# Antibody Fv design against a YbjN domain-containing protein

The starting design was an antibody Fv, with heavy (HC) and light (LC) variable domains, modelled on a Lachnospiraceae YbjN domain-containing protein. All structures and outcomes here were computed, not measured.

Target: MFTRKEDRLLKTLNDFYDYVTSQGIDKNAIYEETGEGFAVVSFPERGEKDCIYNIAIVFYENDNDVEIYVRKPIKDFDELTLLRKLNSLNCEYTDVTFLVDENMLTVKSHLLSQGKLENVLIKMVSDVQLAQTEFIKI

Starting design: VH: QVQLQQSGAELARPGASVKLSCKASGYNFTLFSTSWVKQRTGQGLEWIGENNPANGFIYHNEKFRGKATLTADKSSSTAYVQLSSLTSEDSAVYFCARKVGRLIIDYWGQGTLVTVSA VL: DVLMTQTPLSLPVSLGDQASISCRSSQSLYIEFFDPPLEWYLQKPGQSPKLLIYKASTRYSGVPDRFSGSGSGTDFTLKISRVEAEDLGVYYCFQISHLPLTFGGGTKLEIK

Folding the sequences together gives this model.
């Protein structure tokens, strides 16, 4: 069922939903948005304490190219102090990027899934754990 | 098929401890938290807490801090709750439930009856 | 702690009636970008709770379409369009937005 680029993106998204349902998760638990050359799936996740993360996984037209965003709202922060802390974190961790954009404190990663969705999910869990560990210090 | 198989009924004396188990199958245990819920006979439901086996994070209902200890064993895909210093107030059915990270609880175990007899 | 108040505590019905159960939270269950993490359960004697509705209004797989959920913020409603015998039992609402997670006190749906 794979005849062009758009068919491959649809296939990767279908592989994601096939995995989700294999774990017994109702498909309607996942939020989805599609655009030209990409699809985004998102869902909430409990962060540190009572904080709620917005998790987003971006699938690009290239099936192997994936981005993962673990985001939480942040308000009433001193921008210079925050940016210096994020820069320090980026010097410490080489496989993710810490950033703030539109008042969203973020752990971002980019990976080649090697055609294996499990690698994406493993990285997502790792990114959530990292966010839980470091965001409480901010 | 997702299943949460809980250990059998417990009969205990006041002051003792019991450790209840909840064995997960049909999914990757490390991707989901396990919540524990108490229900006394003819009463409502109370959330005890949850354990995230991926990072070992435990979220407690403060009401149960010191009473209930949550652990997990990733190699056996099993979650545990240990109830200490048992009293008649601890007599209840204890459920485990799977929490999907999307702030959803979707699958429940069959429950374990704990009876504390004076 | 978020208090979940269900009304009524007991709801006597005849088979085929409409039923409506209210759930109010002492704090908003709003989360940015997502539906409220509010669930509705039915529990029959000697059984574990069974999920009916999640995300306030999303029907769980296999749940009949006579069940519907609605609401936002602090006010949520479960409706049953035509009560059948298998619908009898105790209904709970359950919020997952705030720690500790909390349940409503239950609503017993029973025959008049």
């Amino acid at each position: 069922m794979f005849t062009r680029k758009e068919d491959r993106l649809l296939k990767t998204l279908n592989d994601f939903y096939d995995y989700v349902t294999s774990q017994g998760i109702d498909k309607n638990a996942i939020y989805e948005e599609t655009g030209e050359g990409f699809a985004v799936v998102s869902f909430p996740e409990r962060g540190e304490k009572d904080c709620i993360y917005n998790i987003a996984i971006v699938f690009y037209e290239n099936d192997n190219d994936v981005e993962i965003y673990v985001r939480k709202p942040i308000k009433d922060f001193d921008e210079l102090t925050l940016l210096r802390k994020l820069n320090s974190l980026n010097c410490e961790y080489t496989d993710v990027t810490f950033l703030v954009d539109e008042n969203m404190l973020t752990v971002k990663s980019h990976l080649l899934s090697q055609g294996k969705l499990e690698n994406v999910l493993i990285k997502m869990v790792s990114d959530v754990q990292l966010a839980q560990t470091e965001f409480i210090k901010i | 098929q997702v299943q949460l198989q809980q250990s059998g009924a417990e009969l205990a004396r006041p002051g003792a401890s019991v450790k209840l188990s909840c064995k997960a199958s049909g999914y990757n245990f490390t991707l989901f938290s396990t919540s524990w819920v108490k229900q006394r006979t003819g009463q409502g439901l109370e959330w005890i807490g949850e354990n995230n086996p991926a990072n070992g994070f435990i979220y407690h209902n403060e009401k149960f801090r010191g009473k209930a200890t949550l652990t997990a064993d990733k190699s056996s895909s099993t979650a545990y709750v240990q109830l200490s210093s048992l009293t008649s107030e601890d007599s209840a059915v204890y459920f485990c439930a799977r929490k999907v990270g999307r702030l959803i609880i979707d699958y429940w175990g069959q429950g374990t009856l704990v009876t504390v007899s004076a | 702690d978020v208090l979940m108040t269900q009304t009524p505590l007991s709801l006597p019905v005849s088979l085929g009636d409409q039923a409506s159960i209210s759930c109010r939270s002492s704090q908003s269950l709003y989360i940015e970008f997502f539906d409220p993490p509010l669930e509705w359960y039915l529990q029959k004697p000697g059984q574990s709770p069974k999920l009916l509705i999640y995300k306030a209004s999303t029907r769980y797989s296999g749940v009949p379409d006579r069940f519907s959920g609605s609401g936002s913020g602090t006010d949520f409603t479960l409706k049953i369009s035509r009560v059948e015998a298998e619908d009898l039992g105790v209904y709970y609402c359950f919020q997952i937005s705030h720690l500790p997670l909390t349940f409503g006190g239950g609503t017993k749906l029973e025959i008049k």

Numbering runs sequentially along each chain, and residues without HC or LC belong to the target. CDR-H3 and CDR-L1 converged on the strand around Pro44, while CDR-H2 and CDR-L3 flanked Arg46. CDR-H1 lay against helical Tyr19 and Gln23, and the CDR-L2 region covered Asp26 to Ala29.

## Round 1

HC Tyr27 to Phe was paired with HC Leu103 to Tyr. The tyrosine had rested on Gln23, and the leucine on Pro44, Arg46 and Ile52. According to the structural model, binding decreased sharply. No reliable pose emerged, so contacts could not explain the loss.

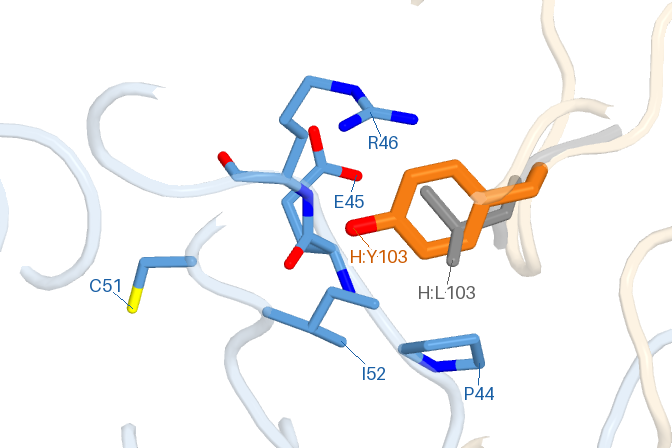
HC Leu103 to Tyr near Pro44, Arg46 and Ile52, with the old side chain gray, the new one orange and target residues blue. Each close-up shows one of several predicted models, with close polar atoms joined by dashes; the text goes by what most predictions agree on, which may be fewer bonds.

## Round 2

HC Leu31 to Phe came with LC Phe34 to Leu. The leucine had touched Tyr19 and Val125, while the ring spanned Tyr31, Ser42 to Pro44, and Asn54. The predicted verdict was greatly reduced binding. The complex could not be placed confidently, though losing such a well-surrounded ring may have contributed.

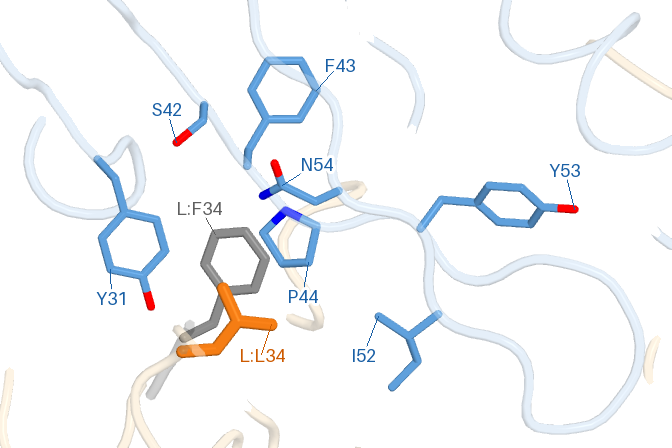
LC Phe34 to Leu beside Tyr31, Phe43, Pro44 and Asn54.

## Round 3

The swaps were HC Ala54 to Leu and HC Asn55 to Tyr. The alanine's backbone had hydrogen-bonded to Gln129, and the asparagine to Gln132. Per the model, affinity probably changed little, and neither was kept. The leucine reached Val125 and the tyrosine met Glu45, Val128 and Gln129, perhaps trading hydrogen bonds for packing of similar worth.

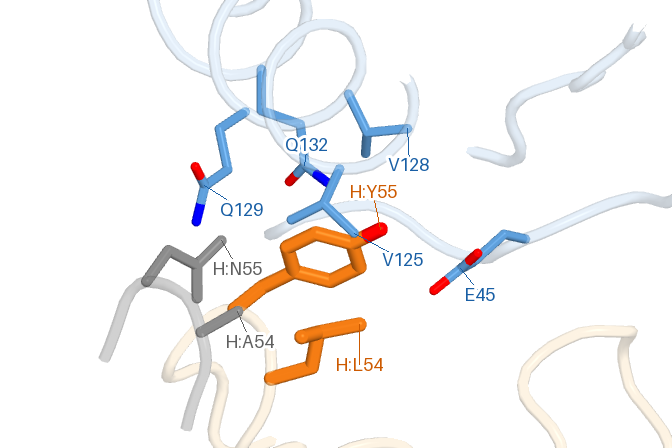
HC Ala54 to Leu and HC Asn55 to Tyr near Glu45, Val125, Gln129 and Gln132.

## Round 4

HC Leu31, against Tyr19 and Val125, became Val, and LC Thr58, grazing Asn28, became Tyr. With these in the binder, predicted affinity fell steeply. The valine had no stable contact. The tyrosine leaned on Asn28, but LC Tyr54 lost Ala29, so either site could have been responsible.

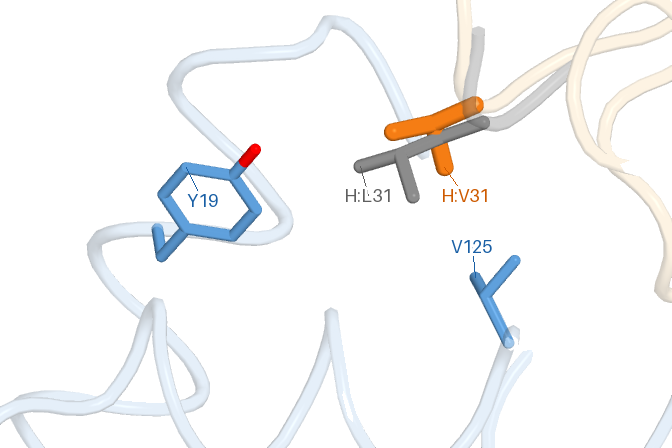
HC Leu31 to Val near Tyr19 and Val125.

## Round 5

HC Arg102 to Ala accompanied LC Glu32 to Pro. The arginine had touched Ala29, Phe43 and Pro44, with a backbone hydrogen bond to Pro44, while the glutamate skimmed Pro73. The computed consequence for complex formation was a gain, and both entered the working design.

The alanine kept the backbone bond and settled against Pro44, Glu45 and Arg46, and HC Tyr59 gained a bond to Arg46's backbone. Removing a bulky cation near Arg46 may have eased the fit. The proline made no lasting contact but could have stiffened its loop.

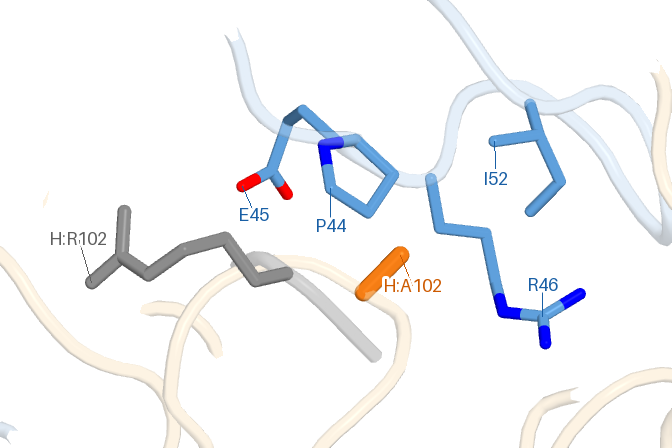
HC Arg102 to Ala near Pro44, Glu45 and Arg46, with the old binder overlaid on the new pose.

## Round 6

HC Phe57, lying on Gln132, became Leu, and HC Gly101, brushing Pro44 and Glu45, became Thr. According to the model, binding increased, and both were carried forward. The leucine only grazed Gln132, while the threonine packed against Pro44. Replacing glycine may have steadied CDR-H3, although neither swap was tested alone.

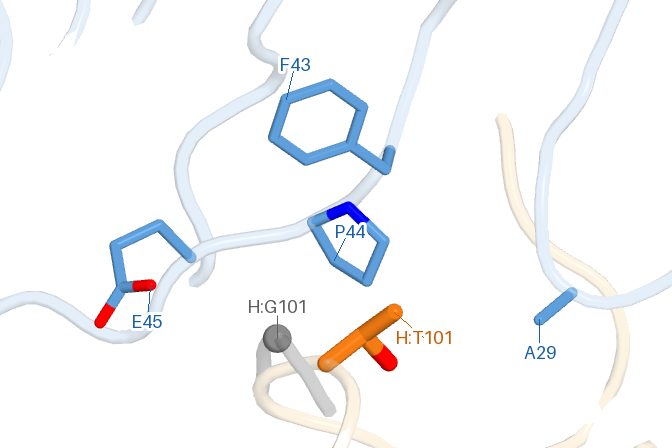
HC Gly101 to Thr beside Phe43, Pro44 and Glu45.

## Round 7

HC Asn28 to Thr joined LC Ile31 to Val. The asparagine's backbone had bonded to Gln23, and the isoleucine touched Ile52. The modelled verdict was essentially unchanged binding, so the working design stood. Both contacts survived, and the threonine's added hydrogen bonds to Tyr19 and Gln23 brought no evident benefit.

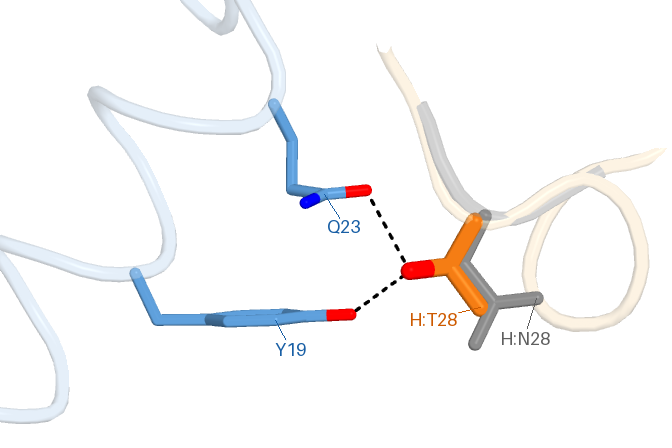
HC Asn28 to Thr beside Tyr19 and Gln23.

## Round 8

The swaps were HC Tyr59 to Ile and LC Asp35 to Ala. The tyrosine had packed on Arg46 and Gly47 and bonded to their backbones, while the aspartate hydrogen-bonded to Tyr31. Per the model, the pair probably lowered affinity. The isoleucine scarcely reached Arg46, the alanine kept only a backbone bond, and CDR-L3 lost bonds to Arg46 and Asp50. Removing the polar groups likely loosened this network.

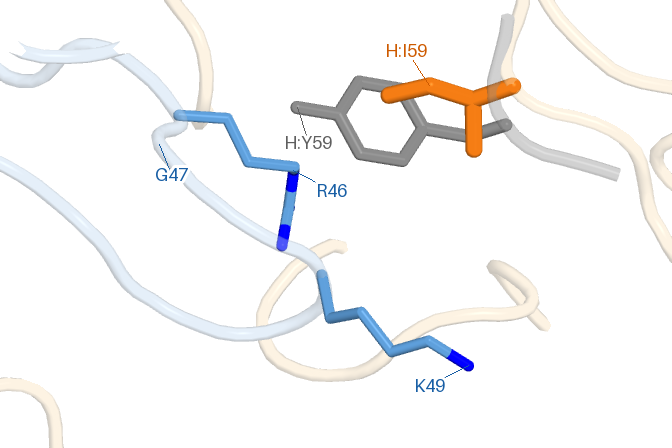
HC Tyr59 to Ile near Arg46, Gly47 and Lys49.

## Round 9

HC Phe32, on Gln23 and Ile25, became Trp, and LC Ser97, backbone-bonded to Arg46, became Arg. With both in place, predicted affinity held, and neither was adopted. The tryptophan retained only Ile25. The arginine kept the Arg46 bond and reached Asp50's backbone, possibly offsetting packing lost in CDR-H3.

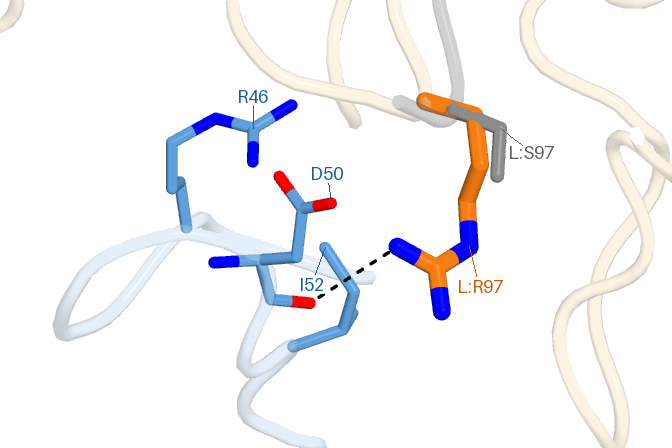
LC Ser97 to Arg near Arg46, Asp50 and Ile52.

## Round 10

HC Thr101 to Ala came with LC Phe33 to Gly, at residues that had touched Pro44 and Met104, respectively. The computed consequence was no real difference, and the working design stayed. The alanine met Phe43, the glycine lost contact, and HC Lys99 formed a salt bridge with Glu45. Neither original side chain seemed essential, unless that bridge compensated.

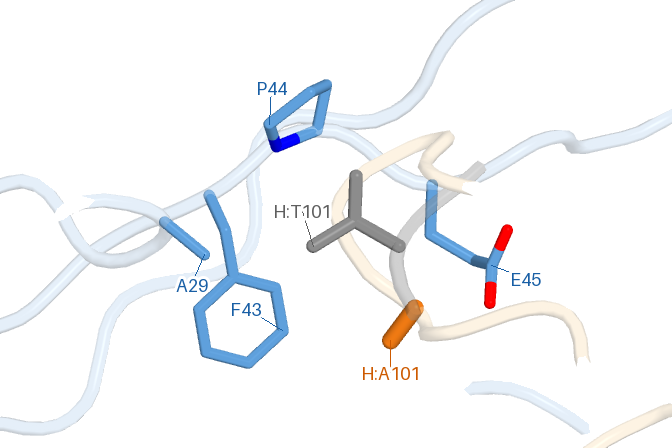
HC Thr101 to Ala beside Phe43, Pro44 and Glu45.

## Round 11

HC Asn28 to Thr, at the backbone contact with Gln23, was now paired with LC Phe33 to Asp, at the Met104 contact. According to the model, binding was largely unaffected, and neither was kept. The threonine again bonded to Tyr19 and Gln23, and the aspartate bonded to Asn54. Packing on Met104 again looked dispensable.

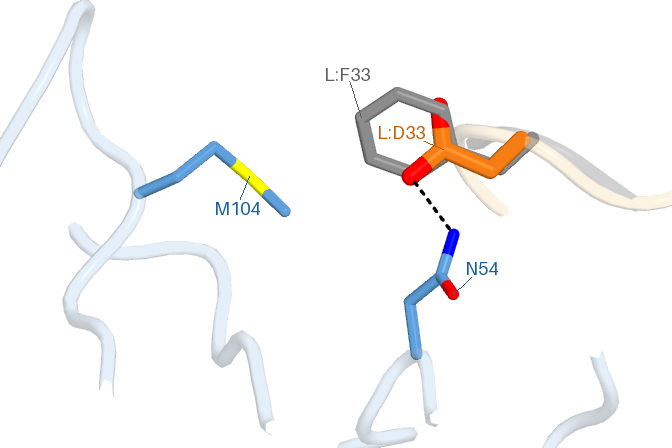
LC Phe33 to Asp near Asn54 and Met104.

## Round 12

HC Asn55, bonded to Gln132, became Ser. LC Phe34, among Tyr31, Phe43, Pro44, Ile52 and Asn54, became Tyr. The predicted verdict was similar binding, leaving the working design unchanged. The serine barely reached Gln129 and Gln132. The tyrosine preserved the packing and added bonds to Asn54 and Phe43's backbone, suggesting, alongside round 2, that the ring mattered most.

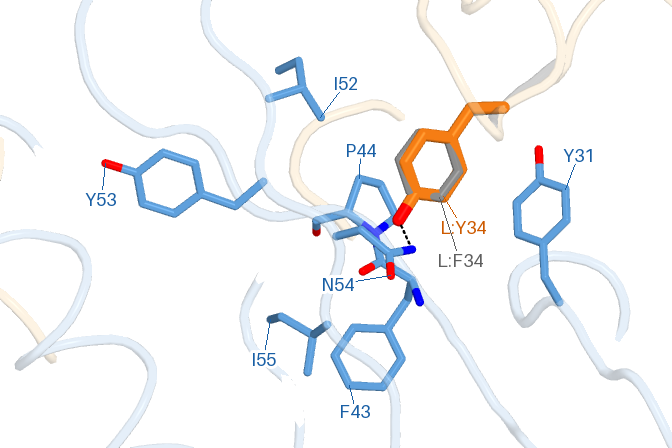
LC Phe34 to Tyr among Tyr31, Phe43, Pro44, Ile52 and Asn54.

## Round 13

HC Asn52 to Pro accompanied HC Arg98 to Tyr. The asparagine had brushed Glu45, and the arginine bonded to the backbones of Gln23 and Gly24. Per the model, affinity probably dropped. The proline made no stable contact, the tyrosine bonded only to Gln23, and HC Ala102 lost its Pro44 bond. Arginine may better suit the carbonyls at this helix end, though proline could also have distorted CDR-H2.

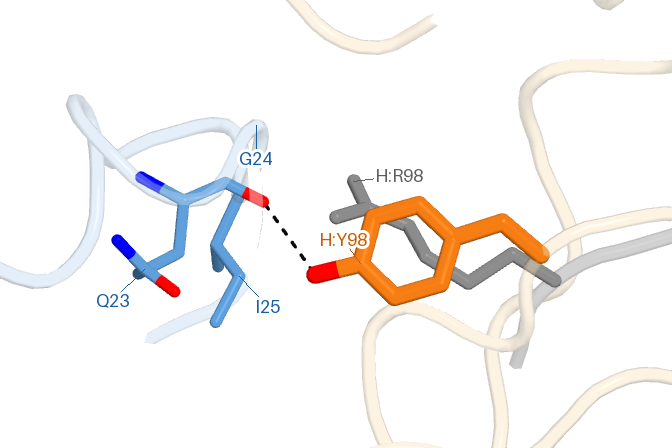
HC Arg98 to Tyr beside Gln23, Gly24 and Ile25.

## Round 14

HC Tyr59, bonded to the Arg46 and Gly47 backbones, became Arg, and HC Lys99, close to the like-charged Arg46, became His. With these swaps, predicted affinity stayed level, and neither was retained. The arginine preserved the bonds but put its own charge near Arg46, while the histidine made no steady contact. Together with round 8, this suggested HC position 59 needed a long hydrogen-bond donor.

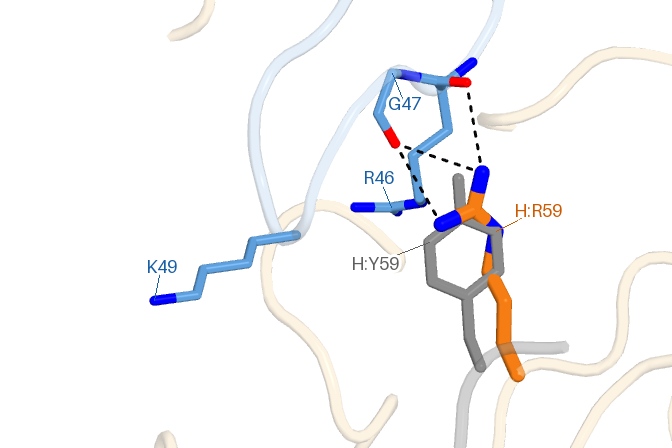
HC Tyr59 to Arg near Arg46, Gly47 and Lys49.

## Round 15

HC Leu103, on Pro44 and Ile52, became Phe, and LC Ser97, backbone-bonded to Arg46, became Thr. The computed consequence for complex formation was a loss. The threonine kept its bond and the ring added Glu45 and Arg46, but HC Tyr59 lost its bonds and HC Leu31 left Tyr19. As possibly in round 1, an aromatic at HC position 103 may have displaced the binder.

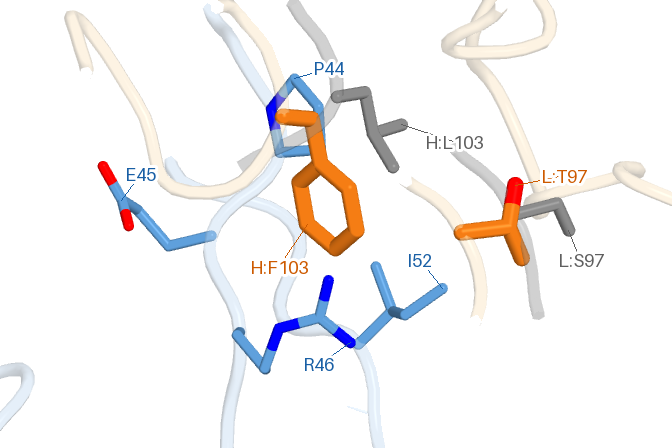
HC Leu103 to Phe and LC Ser97 to Thr near Pro44, Glu45, Arg46 and Ile52.

## The final design

The best design came from round 6, carrying HC Phe57 to Leu, HC Gly101 to Thr, HC Arg102 to Ala and LC Glu32 to Pro. It was predicted to bind far better than the start, with a confidently modelled interface.

Final design: VH: QVQLQQSGAELARPGASVKLSCKASGYNFTLFSTSWVKQRTGQGLEWIGENNPANGLIYHNEKFRGKATLTADKSSSTAYVQLSSLTSEDSAVYFCARKVTALIIDYWGQGTLVTVSA VL: DVLMTQTPLSLPVSLGDQASISCRSSQSLYIPFFDPPLEWYLQKPGQSPKLLIYKASTRYSGVPDRFSGSGSGTDFTLKISRVEAEDLGVYYCFQISHLPLTFGGGTKLEIK

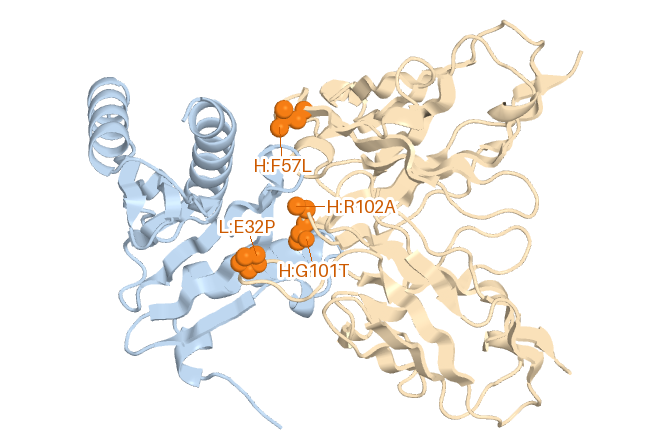
The final complex, with the target pale blue, the binder pale orange and side chains differing from the start as orange spheres.

## What the target wants

Because swaps came in pairs, these preferences are inferences. Along the Phe43 to Gly47 strand, the predictions favored compact CDR-H3 residues: Thr or Ala at HC 101, Ala at HC 102 and Leu at HC 103. They also favored an aromatic ring at LC 34 and a long donor, Tyr or Arg, at HC 59.

Elsewhere, they favored keeping HC Leu31 against Tyr19, HC Arg98 at the Gln23 and Gly24 backbone, and LC Asp35 at Tyr31. HC 28, HC 55 and LC 33 appeared tolerant.

The predictions argued against aromatics at HC 103, replacing HC Leu31 or the LC 34 ring, and stripping polar groups from around Arg46 and Tyr31. Extra contacts alone did not reliably improve predicted binding.